The target is a PAS domain-containing protein from the Patescibacteria group, possibly just one domain of it.

Target sequence: MAEDTHHEHLIKELTQLLEPVLTGSPQAVYLYLDDTHKACNQKFADLIGYTSPEEWVANENPIDDVDEEDQERTVKAYMNASTNLKASEEKINLVKKDGEKISVEVIFVPLSYRNEIFVLHFIERR

Starting nanobody (VHH), numbered sequentially along the chain: QVQLQESGGGLVQPGGSLRLSCAASGTTIENGNLGWYRQAPGKERELVASIFAHDLTYYAESVEGRFTISRDNVKNTLYLQMNSLKPEDTAMYYCRDHSRGSWGQGTQVTVSS

Predicted starting complex, target first:
Amino acid sequence: MAEDTHHEHLIKELTQLLEPVLTGSPQAVYLYLDDTHKACNQKFADLIGYTSPEEWVANENPIDDVDEEDQERTVKAYMNASTNLKASEEKINLVKKDGEKISVEVIFVPLSYRNEIFVLHFIERR
Amino acid sequence: QVQLQESGGGLVQPGGSLRLSCAASGTTIENGNLGWYRQAPGKERELVASIFAHDLTYYAESVEGRFTISRDNVKNTLYLQMNSLKPEDTAMYYCRDHSRGSWGQGTQVTVSS
């Protein structure tokens, strides 16, 4: 209860603070705290075939956006970023909502905000 | 609201085995992202193992090959099978729901002769 409500406030605050990045970036960008507390820009939603950022945020299984063969590597990069505060880059395939695979480069950028670790993802089609 | 209750800790000799359980309520663990963490006295909490959608697993190097994370969707319970236990595995073990950011209260594992 308290942690879920706290995370709801944190994602809203950080999304507002990062609005210039989300709106102004030429890249697809998403911010992730956990599966139910995340945000992205329209470019990311477009990239993977969602109608809007809100539609993507409603998906509580975002690992399914990653090609099965790349899921383990993606999870490892996320876990290393979120536990060790180490940025990294991975070349992976994503799976769009319609099933099409696309090749991307993802930069994982951890950041600490109010004692929680968020991971920003900058995504560029290859 | 998510509640996680760990059990199964105890005292065991080196080389022994234990199975930890984490009963979840307020969420379903099927396809959820969950994990086990541990904290030894005087040390920072560290990841032990995680399970994600499609039962994709991740293990810390220090436990790989010895520990197995799994879940029972019918009982809504996460497990950690710990084999070949070493004194270095002594810690308070916590269950976490990564999807909601929730933590359990912990169960003590002590590996000593």

All structures and binding changes below are computational predictions, not experimental observations.

## Mutant 1: H98R and R100H

Both edits are in the binder's CDR3. His98 only grazes the target's Asp34 and Asp35, while Arg100 rests on Thr36 and forms a salt bridge with Glu60.

The predicted effect on binding is favorable, and this becomes the current lead. Arg98 hydrogen-bonds to the target's Tyr78 and packs against Met79. His100 keeps the Thr36 contact without the salt bridge, and binder Asn33 loses its hydrogen bond to target Asp35. Arginine's reach to the helix carrying Tyr78 and Met79 probably outweighs those losses, though the edits aren't tested separately.

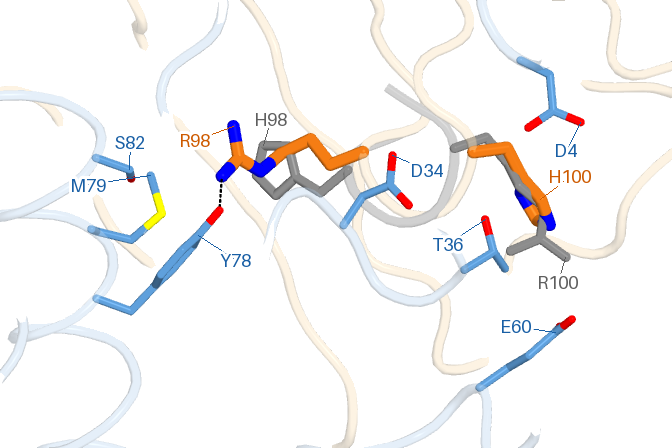
H98R and R100H near target Asp34, Thr36, Glu60, Tyr78 and Met79, with old side chains gray, new ones orange and target residues blue. Only one of the repeated predictions is pictured each time, with dashes for its possible hydrogen bonds; the text follows the consensus of the predictions, so the two can differ.

## Mutant 2: F52Y and S102G

In CDR2, Phe52 lies against the target's Val75 and Met79. Ser102 in CDR3 just brushes target Glu3.

With these edits the modelled interaction is undermined, so neither is kept. Tyr52 holds Val75 but loses Met79, while Gly102 stays as peripheral as serine. A hydroxyl may sit poorly on this hydrophobic patch, although a more flexible backbone at 102 could also contribute.

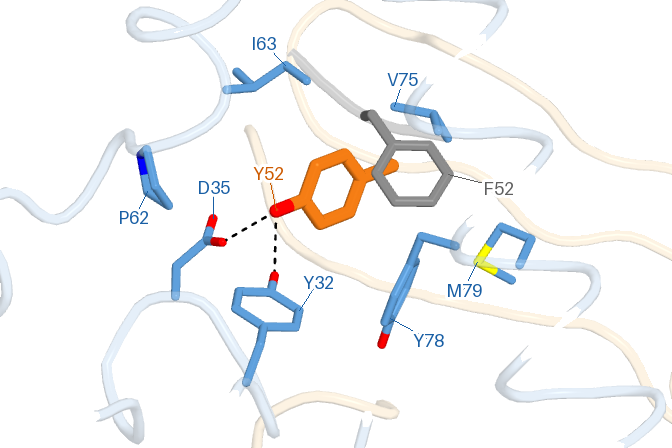
F52Y with target Ile63, Val75, Tyr78 and Met79.

## Mutant 3: L56F and G101N

Leu56 in CDR2 packs against the target's Gln71 and Glu72. Gly101 in CDR3 has only faint contact with target Glu3, His7 and Asp34.

The computed verdict is a large loss, and the current lead stays. Phe56 touches the same residues as leucine. Asn101 packs on Glu3 and His7 and hydrogen-bonds to the latter, while binder His100 comes off target Thr36. That lost contact hardly explains so big a drop.

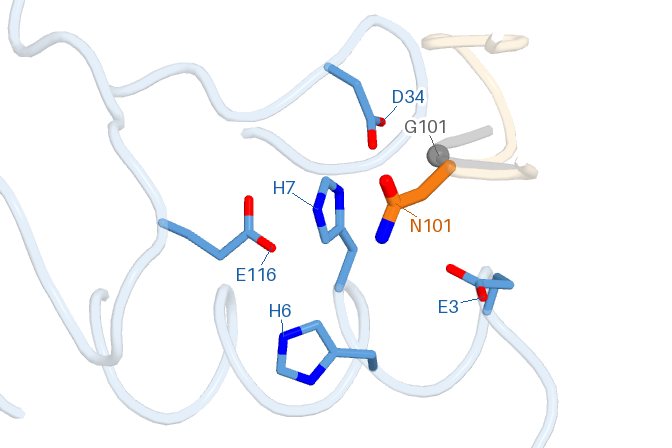
G101N with target Glu3, His7 and Asp34.

## Mutant 4: A53R and L56I

Both edits are in CDR2, where Ala53 scarcely reaches the target's Ile63 and Leu56 sits on Gln71 and Glu72.

This mutant is predicted to be affinity-enhancing and becomes the current lead. Arg53 packs along target Asn61, Ile63 and Asp64, with a hydrogen bond to Asn61 and a salt bridge to Asp64. Ile56 adds Val75 to leucine's contacts, and binder Asn33 regains its bond to Asp35. Either edit could help: arginine fills space beside an acidic residue, and isoleucine extends the hydrophobic contact.

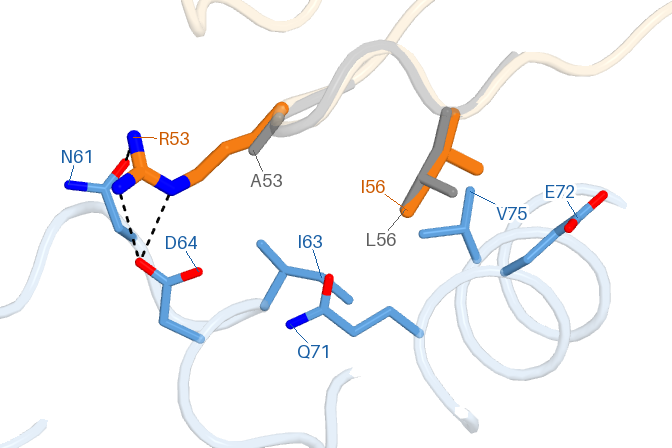
A53R and L56I with target Asn61, Ile63, Asp64, Gln71, Glu72 and Val75.

## Mutant 5: F52M

This edit stands alone, replacing the binder ring that spans the target's Val75 and Met79.

Predicted affinity is severely compromised, so Phe52 stays. Met52 reaches Val75 but not Met79, the same contact tyrosine lost. Hydrophobicity alone doesn't seem sufficient: the flat, rigid phenyl ring probably covers both residues in a way a flexible chain can't.

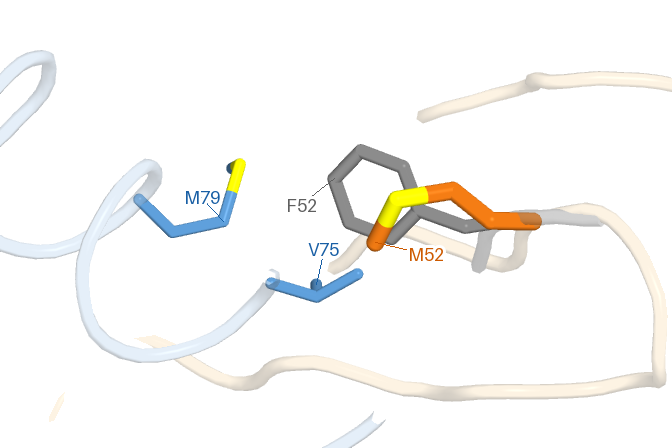
F52M with target Val75 and Met79.

## Mutant 6: Y58F and R98W

Tyr58 in CDR2 packs against the target's Lys76 and Met79. Binder Arg98 hydrogen-bonds to target Tyr78 and also touches Met79.

The effect on binding is computed to be unfavorable, and both edits are dropped. Phe58 and Trp98 preserve all those contacts, and binder Phe52 even gains one with Tyr78, so the contacts don't explain it. The missing hydroxyl or the missing positive charge could be responsible.

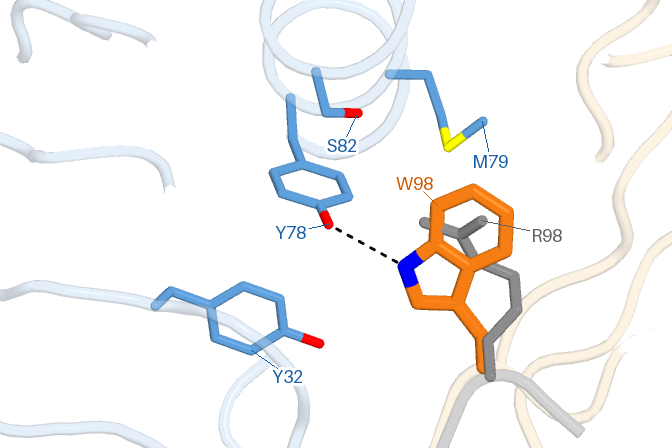
R98W with target Tyr32, Tyr78, Met79 and Ser82.

## Mutant 7: F52I and R53Y

These are neighbors in CDR2. Phe52 covers the target's Val75 and Met79, and Arg53 engages Asn61, Ile63 and Asp64.

The pair badly undermines the predicted interaction and is discarded. The mutant can't be placed reliably on the target, so new contacts are unknown. Losing the ring at 52 is a plausible cause given the methionine result, but tyrosine at 53 may share the blame.

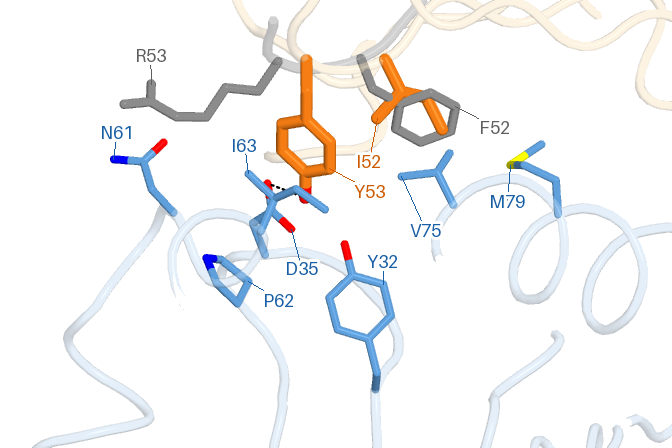
F52I and R53Y with target Asn61, Ile63, Val75 and Met79.

## Mutant 8: S50A and S99I

Ser50 in CDR2 lightly touches the target's Met79. Ser99 in CDR3 has a backbone hydrogen bond with target Thr36.

The modelled verdict is about neutral, and the current lead is unchanged. Ala50 remains marginal, and Ile99 only skims Asp35 and Thr36. Binder Tyr58 gains a hydrogen bond to target Asn84 but leaves Lys76, and framework Leu47 leaves Met79. Either these shifts cancel or neither serine contributes much.

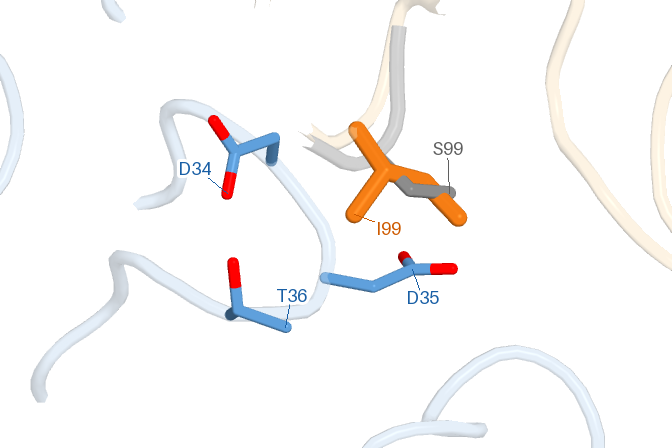
S99I with target Asp34, Asp35 and Thr36.

## Mutant 9: G101Y

Gly101 in CDR3, having no side chain, makes only glancing contact with the target's Glu3 and His7.

G101Y comes out as affinity-enhancing in the prediction and joins the current lead. Tyr101 packs against His7 and hydrogen-bonds to Asp34, linking a target helix and strand. Binder Tyr58 also gains a hydrogen bond to target Asn80, while the Leu47 contact with Met79 and the Ser99 bond to Thr36 go. Tyrosine likely suits the spot because it offers a ring for packing and a distant hydroxyl for the carboxylate.

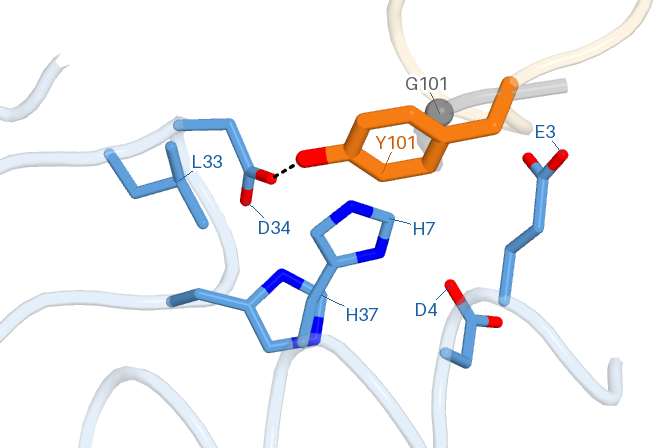
G101Y with target Glu3, His7, Leu33, Asp34 and His37.

## Mutant 10: R53Q and R98E

In the current lead, Arg53 packs on the target's Asn61, Ile63 and Asp64 and salt-bridges to Asp64. Arg98 now just packs on target Met79.

Expected affinity is essentially unaltered, and both arginines stay. Gln53 hydrogen-bonds to Asn61 and packs on Asn61 and Ile63, while Glu98 finds no lasting partner. Apparently neither the salt bridge nor Arg98's contact is indispensable here, and a long polar side chain can serve at 53.

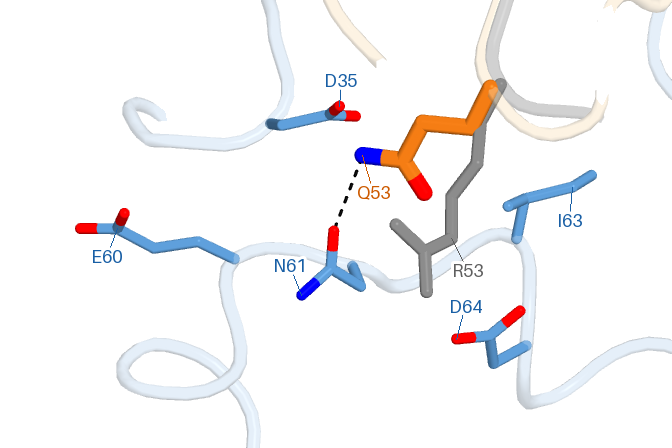
R53Q with target Asn61, Ile63 and Asp64.

## Mutant 11: R53F and I56V

Binder Arg53 lies across the target's Asn61, Ile63 and Asp64, and Ile56 across Gln71, Glu72 and Val75.

The predicted effect is strongly unfavorable, so the current lead stands. Phe53 packs on Ile63 and Asp64 but gives up Asn61 and the salt bridge. The shorter Val56 loses Glu72. A nonpolar ring against a carboxylate is probably costly, and thinner packing at 56 may add to that.

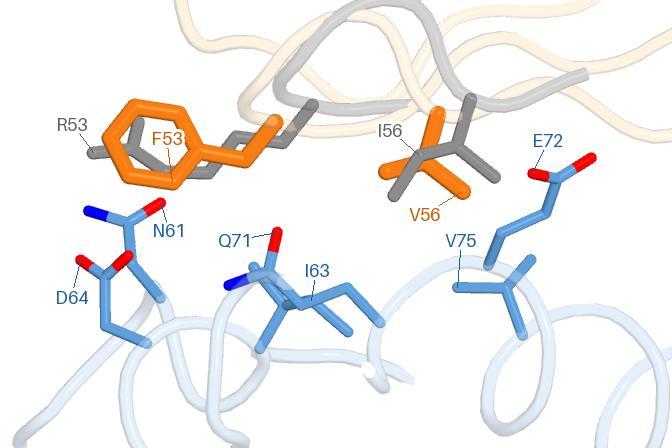
R53F and I56V with target Asn61, Ile63, Asp64, Gln71, Glu72 and Val75.

## Mutant 12: H54S

His54 in CDR2 hydrogen-bonds to the target's Asp64.

Due to H54S, the computed interaction is sharply weakened, and histidine is retained. Ser54 merely brushes target Gln71, and binder Arg53 stops packing on Ile63 and Asp64. Serine seems too short to reach the carboxylate, and His54 may also help hold its neighbor in place.

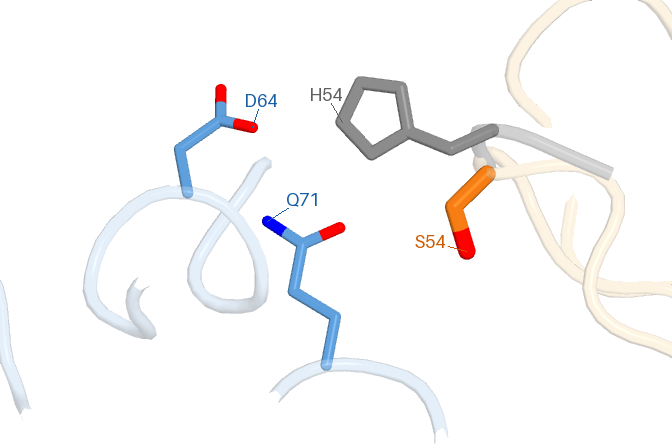
H54S with target Asp64 and Gln71.

## Mutant 13: T57V and Y58R

Thr57 in CDR2 has no consistent target contact. Tyr58 packs on the target's Lys76 and Met79 and hydrogen-bonds to Asn80.

The prediction here is a heavy loss, and neither edit is kept. No dependable binding arrangement emerges. I'd suspect Y58R, which removes a well-connected ring and would put positive charge near Lys76, though T57V could disturb the binder itself.

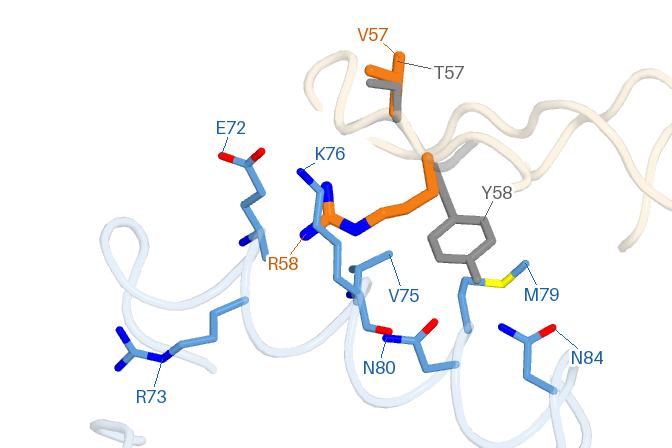
T57V and Y58R, laid onto the earlier design's pose, with target Lys76, Met79 and Asn80.

## Mutant 14: Y58R and Y101E

Two binder tyrosines change. Tyr58 contacts the target's Lys76, Met79 and Asn80, and Tyr101 contacts His7 and Asp34.

This mutant is modelled as strongly affinity-lowering and is set aside. Again the docking is too uncertain to read contacts from. Y58R is common to this mutant and the previous one, which adds suspicion without isolating it. Glutamate at 101 might also be repelled by target Glu3 and Asp34.

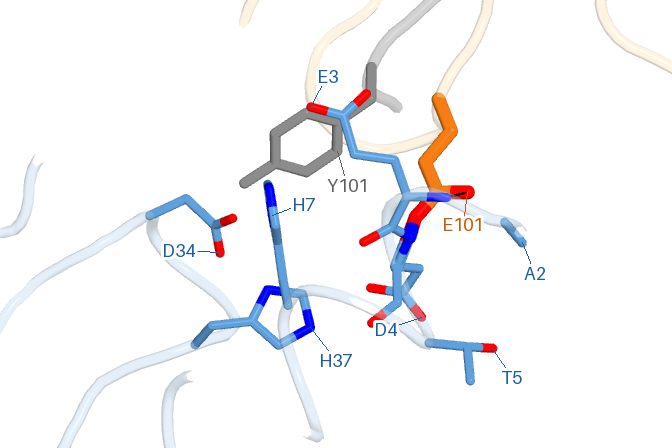
Y101E with target Glu3, Asp4, His7 and Asp34.

## Mutant 15: S50D and R53P

Binder Ser50 sits at the fringe of the target's Met79, while Arg53 spans Asn61, Ile63 and Asp64.

Computed affinity is compromised, and the current lead holds. Asp50 stays marginal, and Pro53 keeps only Ile63. Three other binder contacts disappear: Asn33 with target Asp35, Leu47 with Thr83, and Arg98 with Met79. Such scattered losses suggest a shifted fit, perhaps from proline constraining CDR2 or from a charge near the hydrophobic patch.

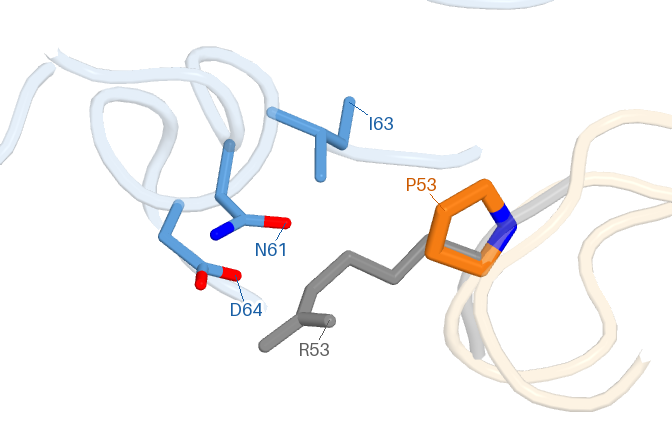
R53P with target Asn61, Ile63 and Asp64.

## Mutant 16: R53G and R98N

The binder's Arg53 engages target Asn61, Ile63 and Asp64, and its Arg98 leans on Met79.

The expected effect on binding is very unfavorable, so both arginines remain. Neither Gly53 nor Asn98 holds a target contact, and binder Leu47 leaves Thr83. Since mutant 10 tolerates losing the contact at 98, glycine is the likelier culprit, emptying the site and perhaps loosening CDR2.

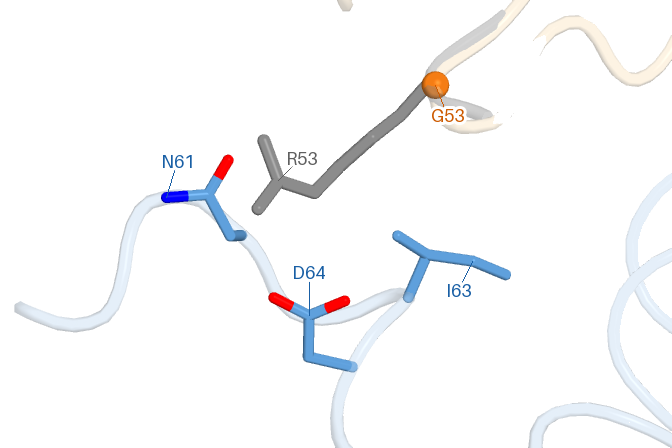
R53G with target Asn61, Ile63 and Asp64.

## Mutant 17: R53S and Y58V

In CDR2, Arg53 covers the target's Asn61, Ile63 and Asp64, and Tyr58 covers Lys76, Met79 and Asn80.

These edits greatly weaken the modelled interaction and aren't carried forward. Ser53 hardly reaches Asn61 and Ile63, Val58 keeps only Met79, and binder Tyr101 loses its bond to Asp34. Binder Leu47 regains Met79 and Arg98 its bond to Tyr78, but that apparently can't offset shortening two well-placed side chains.

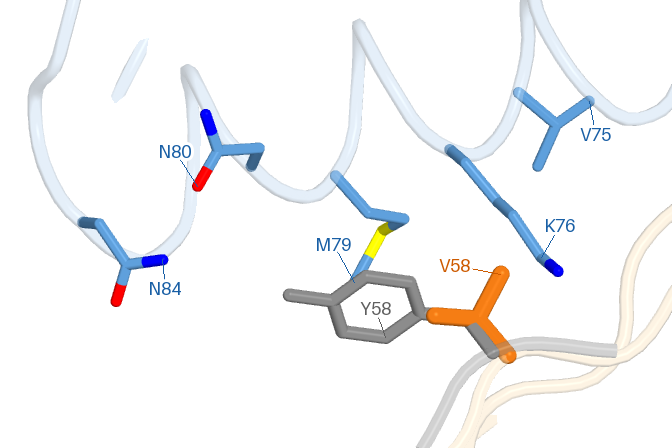
Y58V with target Lys76, Met79 and Asn80.

## Mutant 18: R53A and I56Y

Binder position 53 returns to alanine, replacing the arginine that contacts target Asn61, Ile63 and Asp64. Ile56 packs on Gln71, Glu72 and Val75.

The computed verdict is a loss, leaving the current lead in place. Ala53 only grazes Ile63, while Tyr56 keeps isoleucine's contacts and adds a hydrogen bond to Gln71. Binder Arg96 gains a salt bridge with target Glu116, Arg98 bonds to Tyr78, and Tyr101 picks up His6 but loses Asp34. The vacancy at 53 and that lost bond probably outweigh the additions.

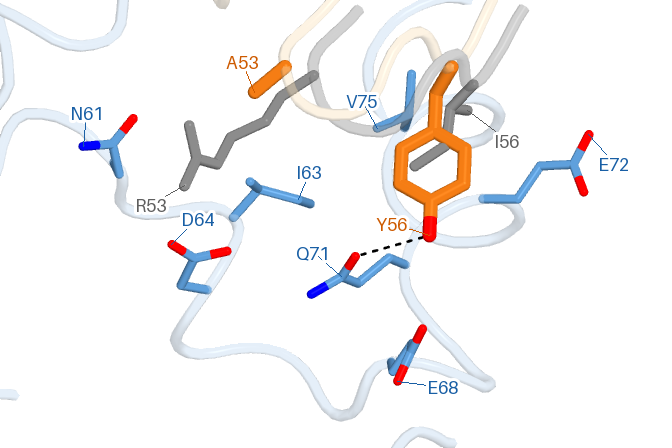
R53A and I56Y with target Asn61, Ile63, Asp64, Gln71, Glu72 and Val75.

## What this target wants

The best design is mutant 9, carrying A53R, L56I, H98R, R100H and G101Y. It is predicted to bind far better than the starting nanobody, with a confidently modelled interface.

Final sequence: QVQLQESGGGLVQPGGSLRLSCAASGTTIENGNLGWYRQAPGKERELVASIFRHDITYYAESVEGRFTISRDNVKNTLYLQMNSLKPEDTAMYYCRDRSHYSWGQGTQVTVSS

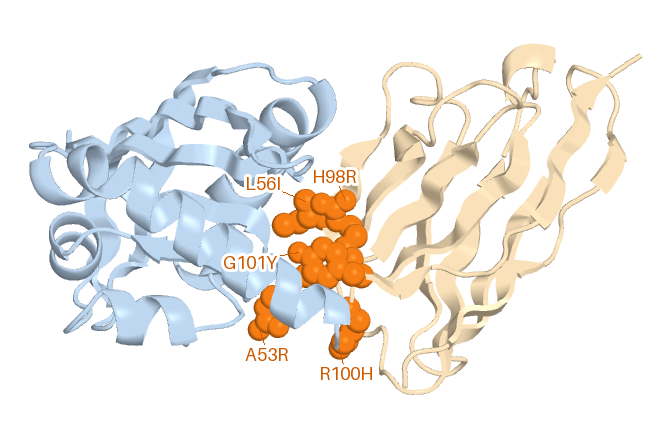
The whole final complex, with the target pale blue, the binder pale orange and the side chains that differ from the start as orange spheres.

The predictions favor an interface carried mainly by CDR2. Against the target helix running from Gln71 to Asn84, they prefer phenylalanine at 52 to cover Val75 and Met79, isoleucine at 56, and tyrosine at 58 to pack on Lys76 and Met79 and bond to Asn80. Around target Asn61 to Asp64, they favor histidine at 54 and a long polar side chain at 53, either arginine or apparently glutamine.

In CDR3 they favor tyrosine at 101, bridging target His7 and Asp34. Arg98 adds contact with Met79 but looks less essential. Binder Asn33 and Leu47 round out the interface at target Asp35 and Thr83.

The clearest things to avoid are methionine at 52 and serine at 54, each predicted to be very costly alone. Paired edits also argue, less firmly, against other replacements of Phe52, small or aromatic residues at 53, replacing Tyr58, and negative charge at 101.